Mutations in a nanobody designed against RNA polymerase subunit sigma-70

The starting design was a nanobody with this sequence: QVQLQESGGGLVQAGGSLRLSCAASGYTPGNLYMGWYRQAPGKEREFVAAITNSGPTLYADSVKGRFTISRDNAKNTVYLQMNSLKPEDTAVYYCAAYQLYRGRYNDYWGQGTQVTVSS

Its target was RNA polymerase subunit sigma-70 from Eubacteriales, possibly a single domain of it: MTREQLENYHDIIVRLKDLKTTIVTDSVKGSLDEYPYINHSVTLHGVRRDEKARQEVKLLEQEKDAIDGFIDGIEDVRVRNILDWKYRKGFGWNEIAAHSGRSISAEKEYSRRFFKRNLQK

Here is the predicted structure of the unmutated complex.
């Protein structure tokens, strides 16, 4: 798990909401018992829009679950809290410091040491 | 921005193996997943396999157990190992990538590589 992968978390959440909202809107017009289609007027490069959206939801949910499992599995409570606040809750360093009761520089340095030891290069 | 170059296609006998490669070039810092689709003549393009940035994979039921997707992040390259090939695997195989950059969602496609499985 890299810092770049963690930074994607919020955008993954936003994209999933967008995809699911669009799908639900289309399902009100169709069968309620089926996963709704995102019908495209045609395929782009031969791919049905609804099939692509379903695959994207599955893939992004797996990526989100991988990020959640990584953060939730960190044994060092201080690191786990910093990463949860920073990447899942979207806090700035001022907010993180306020929650932890430590300085901004202390929390930045503590998380930096974790990345150096435990994340892929 | 992102360019995808497929390679490794060709003609193979049923039961044989091929390894496809897809190299991504250009700016790729937000790629969330890469994968493969295929299209046989007269058919819709169908999903084959994908791998996310963190490693999770997804396979079409028709290829589970025979195909393996993997990636080398240092080379920005995704591989599709295709074993136990069947004539029905004959298709043009397209690499695809999904990029997230500055809140914008883009998908990119390669030009395709032909795989032909003879009986």
């Amino acid at each position: 798990m890299t810092r770049e992968q963690l930074e994607n978390y919020h955008d993954i959440i936003v994209r999933l909401k967008d995809l699911k909202t669009t799908i639900v809107t289309d399902s009100v017009k169709g069968s309620l018992d089926e996963y709704p289609y995102i019908n495209h007027s045609v395929t782009l490069h031969g791919v049905r829009r609804d099939e692509k959206a379903r695959q994207e939801v599955k893939l992004l949910e797996q990526e989100k679950d991988a990020i959640d499992g990584f953060i939730d599995g960190i044994e060092d409570v201080r690191v786990r809290n910093i990463l949860d606040w920073k990447y899942r809750k979207g806090f700035g360093w001022n907010e993180i410091a306020a929650h932890s009761g430590r300085s901004i520089s202390a929390e930045k340095e503590y998380s930096r040491r974790f990345f150096k030891r435990n994340l892929q290069k | 921005q992102v360019q995808l170059q497929e390679s490794g296609g060709g003609l193979v006998q049923a039961g044989g193996s091929l390894r496809l490669s897809c190299a991504a070039s250009g700016y790729t810092p937000g790629n969330l997943y890469m994968g493969w689709y295929r299209q046989a003549p007269g058919k819709e393009r169908e999903f084959v396999a994908a791998i996310t940035n963190s490693g999770p994979t997804l396979y079409a039921d028709s290829v589970k157990g025979r195909f393996t997707i993997s990636r080398d992040n240092a080379k920005n390259t995704v591989y599709l190992q295709m074993n136990s090939l069947k004539p029905e695997d004959t298709a043009v195989y397209y690499c695809a990538a999904y990029q997230l950059y500055r809140g914008r969602y883009n998908d990119y496609w390669g030009q395709g590589t032909q795989v032909t499985v003879s009986s």

Every structure and binding outcome described here was computed, not measured. Residues are numbered sequentially along each chain, without an antibody scheme.

The nanobody's CDR1 and CDR2 lay across the target's helices, with Y33, A50, T52 and L58 gathered around target L59. CDR3 reached target D11, R15 and K52, while framework residues Y37, E44, R45 and W109 met the target loop from H45 to R48. Each design was compared with its parent, the best design up to that point.

1. The mutations T57->S and Y98->D were expected to reduce affinity. In the parent, T57 in CDR2 only grazed target Q62, and Y98 in CDR3 grazed target K52 and E56. The mutant could not be placed reliably on the target, and these light contacts did not explain the loss.

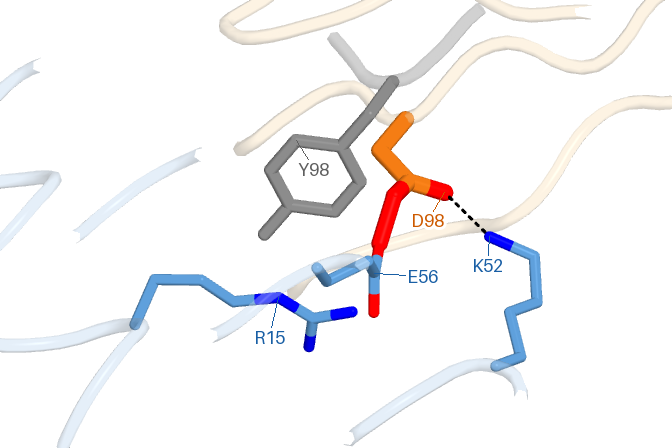
Y98->D near target R15, K52 and E56, with the old side chain gray, the new one orange and target residues blue. Each close-up shows one of several predicted models, with close polar atoms joined by dashes; only those that persist from model to model count as bonds in the text.

2. With P29->Y and Y105->Q, predicted binding was about the same. CDR1 position 29 skimmed target E4 as either residue. In CDR3, glutamine kept the tyrosine's packing against target R15 and added a hydrogen bond to it, suggesting that this contact did not require a ring.

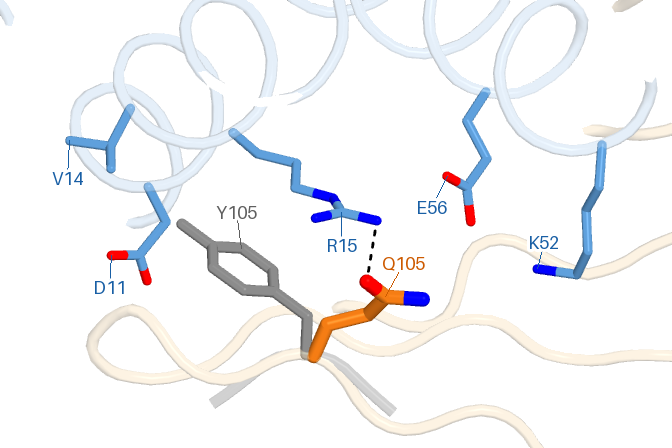
Y105->Q among target D11, V14, R15, K52 and E56.

3. The design carrying N53->Y and D107->Q was less likely to bind, by the model. N53 in CDR2 had rested against target Q5, and D107 in CDR3 had formed a salt bridge with target K52. No dependable pose emerged, so either the added bulk or the lost charge could have been responsible.

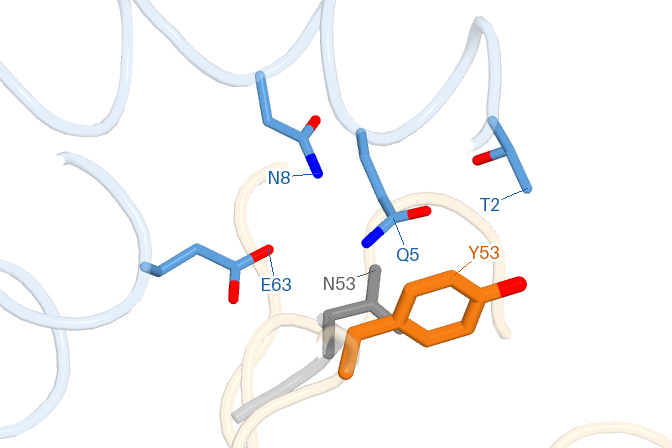
N53->Y beside target T2, Q5, N8 and E63.

4. D107->E alone left expected affinity essentially unchanged. The longer side chain preserved the salt bridge with target K52, so either acid appeared to suit this flexible lysine.

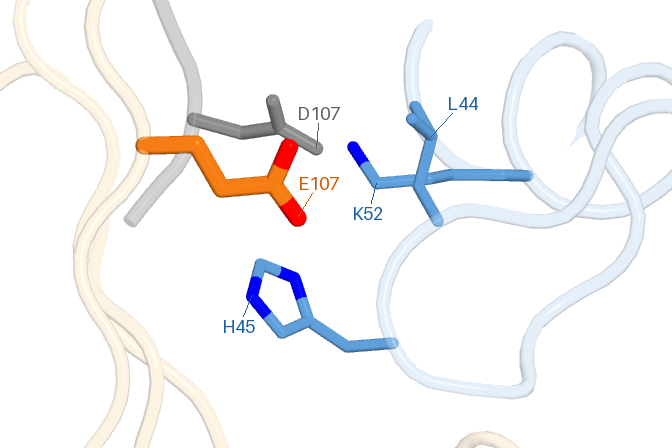
D107->E near target L44, H45 and K52.

5. L32->S in CDR1 made no appreciable difference to predicted binding. Leucine had packed against target N8, I12 and L60, whereas the small, polar serine only brushed L60 and E63. Binder T52 also lost contact with target E63, though a new hydrogen bond from the backbone of binder G103 to target D11 may have compensated.

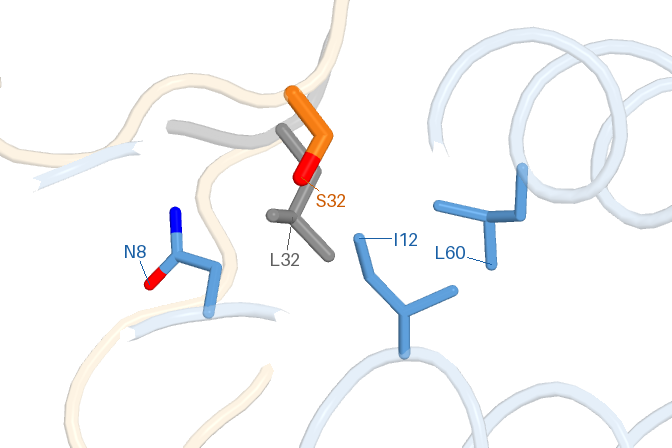
L32->S facing target N8, I12 and L60.

6. After Y105->R, the nanobody was about as likely to bind as its parent, by the model. Arginine still lay against target R15 and gained a salt bridge with target E56. Repulsion from the positively charged R15 plausibly offset that attraction.

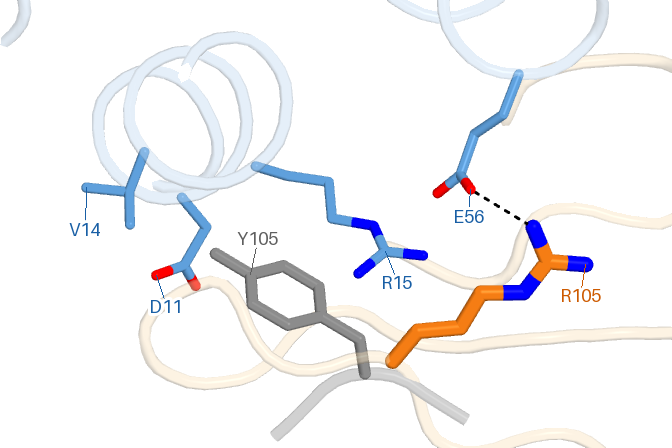
Y105->R with target D11, V14, R15 and E56.

7. N53->A and Y101->F together were expected to enhance affinity, and both were carried forward. Alanine retained the asparagine's packing and backbone hydrogen bond with target Q5, and neighboring binder S54 gained a hydrogen bond to Q5. CDR3 position 101 had no persistent target contact before or after. The smaller residue at 53 may have let CDR2 settle, but neither mutation was tested alone.

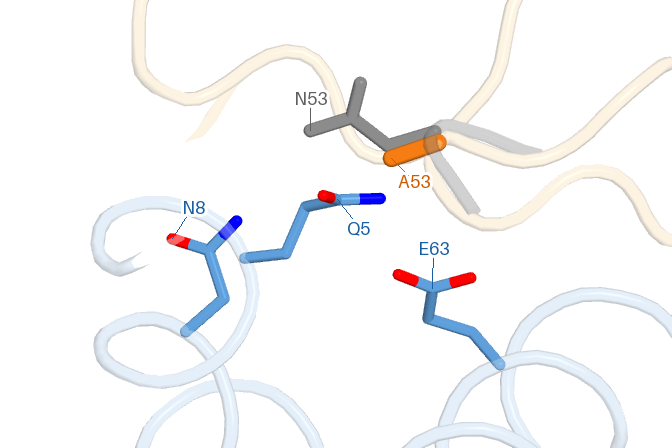
N53->A beside target Q5, N8 and E63.

8. Adding G30->N and L58->I made binding less likely, by the model. In CDR1, G30 had grazed target N8, whereas asparagine packed against target E4. In CDR2, isoleucine kept the leucine's contacts with target K58 and L59. The cost may have been indirect, since binder Y98 lost its hold on target R15 and binder Y105 lost its hydrogen bond to the target D11 backbone.

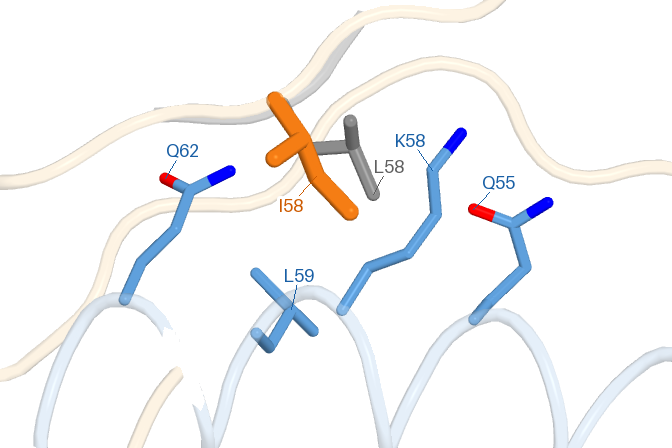
L58->I against target Q55, K58, L59 and Q62.

9. Expected affinity held steady with L32->M and Y105->R. Methionine gave up the leucine's packing against target N8, I12 and L60. Arginine traded the tyrosine's contacts with target D11 for a salt bridge with target E56, close to the like charges of target R15 and K52. Packing at position 32 again seemed dispensable.

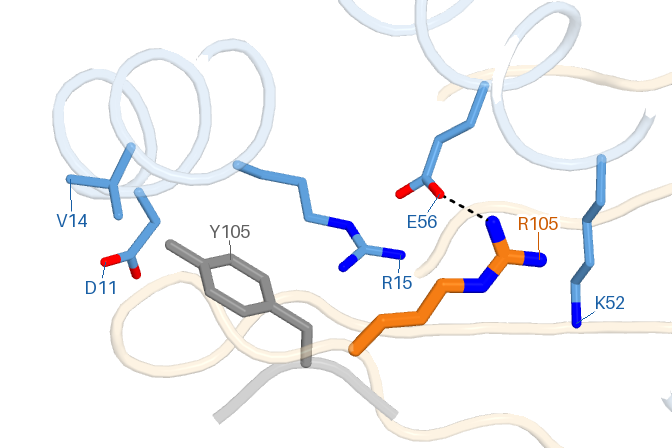
Y105->R among target D11, V14, R15, K52 and E56.

10. Y33->Q combined with A53->H was expected to reduce affinity greatly. Y33 in CDR1 had covered target E56 and L59 and hydrogen-bonded to target K52, while A53 sat against target Q5. The mutant had no reliable placement. Loss of the aromatic surface and crowding at position 53 were both plausible causes.

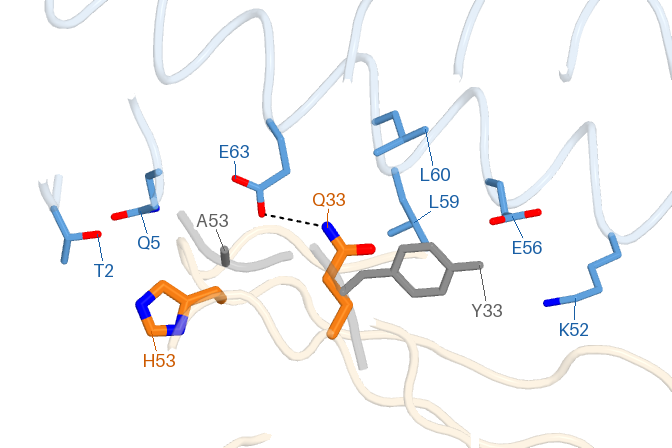
Y33->Q and A53->H near target Q5, K52, E56 and L59.

11. N31->I with L100->A made the nanobody far more likely to bind, by the model, and this design became the parent. CDR1 position 31 made no lasting target contact as either residue. In CDR3, alanine kept the leucine's contact with target D11 but not N8. Elsewhere, binder S54 met target M1, the binder T57 backbone hydrogen-bonded to target Q62, and binder Y105 to target D11, while some contacts with target Q5 and Q55 lapsed. This suggested a resettled interface but did not clearly account for so large a gain.

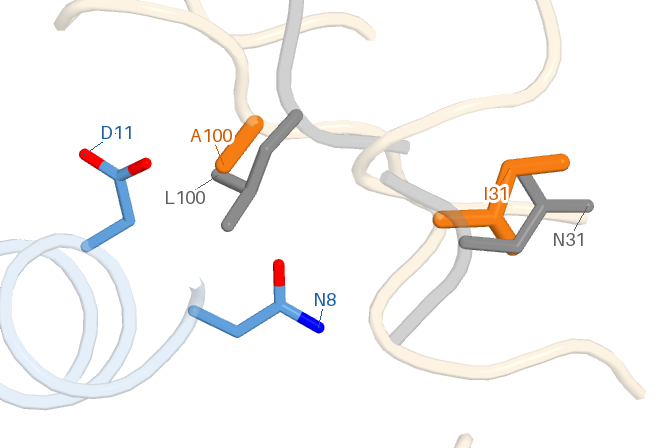
L100->A and N31->I with target N8 and D11.

12. P29->T and G103->A had little effect on predicted binding. Their faint contacts, with target E4 and D11 respectively, disappeared, consistent with both positions lying at the rim of the interface.

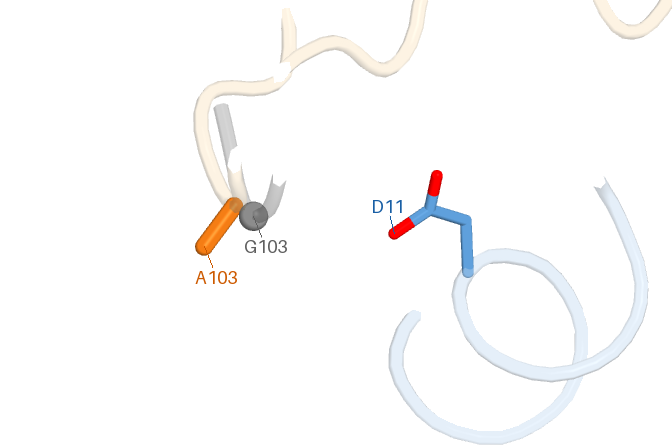
G103->A near target D11.

13. The pair A50->M and T57->Q was expected neither to enhance nor to reduce affinity. Methionine extended the alanine's contact with target L59 to Q55 and E56, but position 57 lost its backbone hydrogen bond to target Q62, as did binder S54 to target E63. Gains and losses in CDR2 may have cancelled.

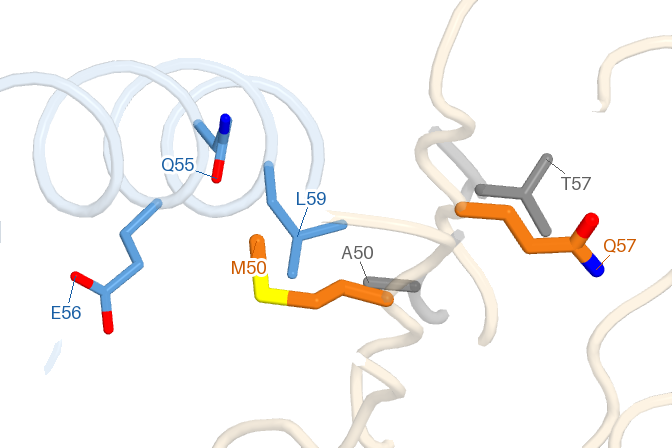
A50->M and T57->Q with target Q55, E56 and L59.

14. Y98->E alone was expected to enhance affinity and was kept. Tyrosine had packed against and hydrogen-bonded to target R15. Glutamate formed salt bridges with both R15 and K52 of the target, apparently outweighing repulsion from nearby E56. Binder Y105 also gained hydrogen bonds to the target backbone at D11 and R15. The aspartate in design 1 may have been too short for such bridging, although that design had a different parent and a second mutation.

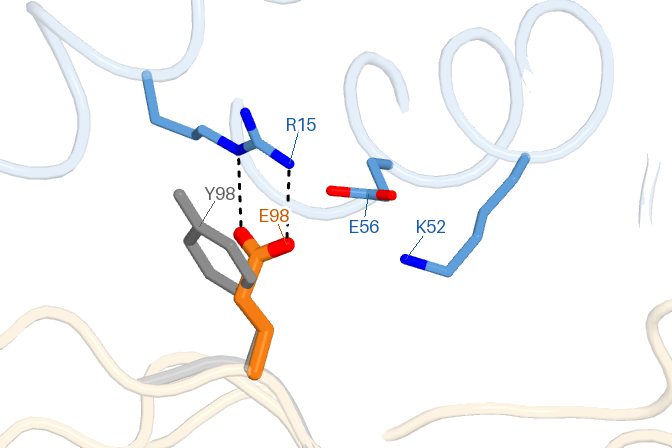
Y98->E among target R15, K52 and E56.

15. With I31->M and L58->Y, binding became far less likely, by the model. I31 had only skimmed target N8, whereas binder L58 fitted against target Q55, K58 and L59. No trustworthy pose was obtained. Tyrosine may have been too large for this helical surface, but a contribution from position 31 could not be excluded.

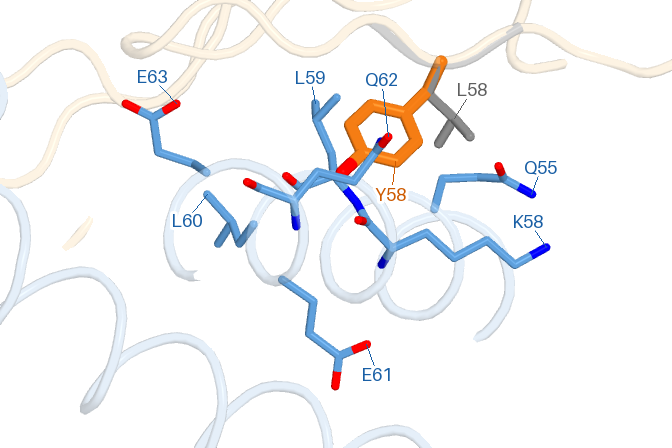
L58->Y, laid onto the parent's pose, near target Q55, K58, L59 and Q62.

16. A large reduction in affinity was expected from S54->P with Y105->R. Serine had hydrogen-bonded to target E63 through its side chain and backbone. Proline, which can donate neither bond, instead met target T2 and Q5. Arginine lost the tyrosine's bonds to the target backbone and its packing against target D11 and V14, and sat beside target R15 without the E56 salt bridge of designs 6 and 9. Either mutation could therefore have contributed.

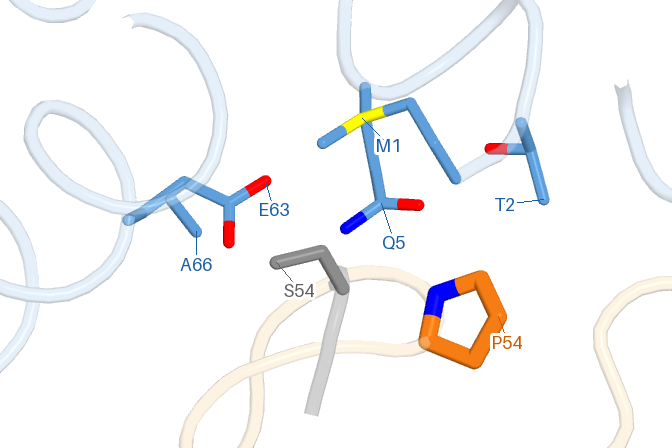
S54->P near target M1, T2, Q5, E63 and A66.

Design 14 was the best overall and, by the model, far more likely to bind than the starting design. It carried N31->I, N53->A, Y98->E, L100->A and Y101->F, and its interface was predicted with confidence.

Final sequence: QVQLQESGGGLVQAGGSLRLSCAASGYTPGILYMGWYRQAPGKEREFVAAITASGPTLYADSVKGRFTISRDNAKNTVYLQMNSLKPEDTAVYYCAAEQAFRGRYNDYWGQGTQVTVSS

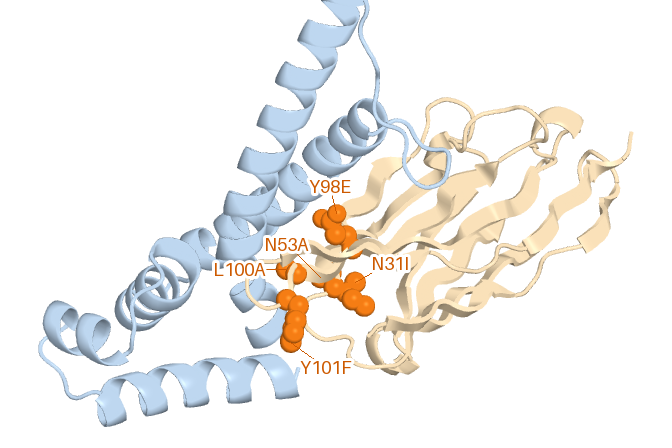
The final complex, with the target pale blue, the binder pale orange and side chains that differ from the start as orange spheres.

The predictions favored a binder that surrounded target L59 with aromatic Y33, A50, T52 and aliphatic L58, and offered target E63 hydrogen bond donors at T52 and S54. Framework Y37, R45 and W109 covered target V47 but were never varied. In CDR3, the predictions favored glutamate at 98 between target R15 and K52, with either acid at 107. Binder Y105 lay along target D11, V14 and R15, although earlier parents tolerated its replacement. Alanines at binder positions 53 and 100 were favored alongside F101 and I31 respectively, with no individual effect established, while positions 29 and 32 were permissive.

The binder changes to avoid, each seen only in a double mutant, were large rings at 53 or 58, glutamine in place of Y33 or D107, proline at 54, the pairs T57->S with Y98->D and G30->N with L58->I, and an arginine at 105 left beside target R15 without an acidic partner.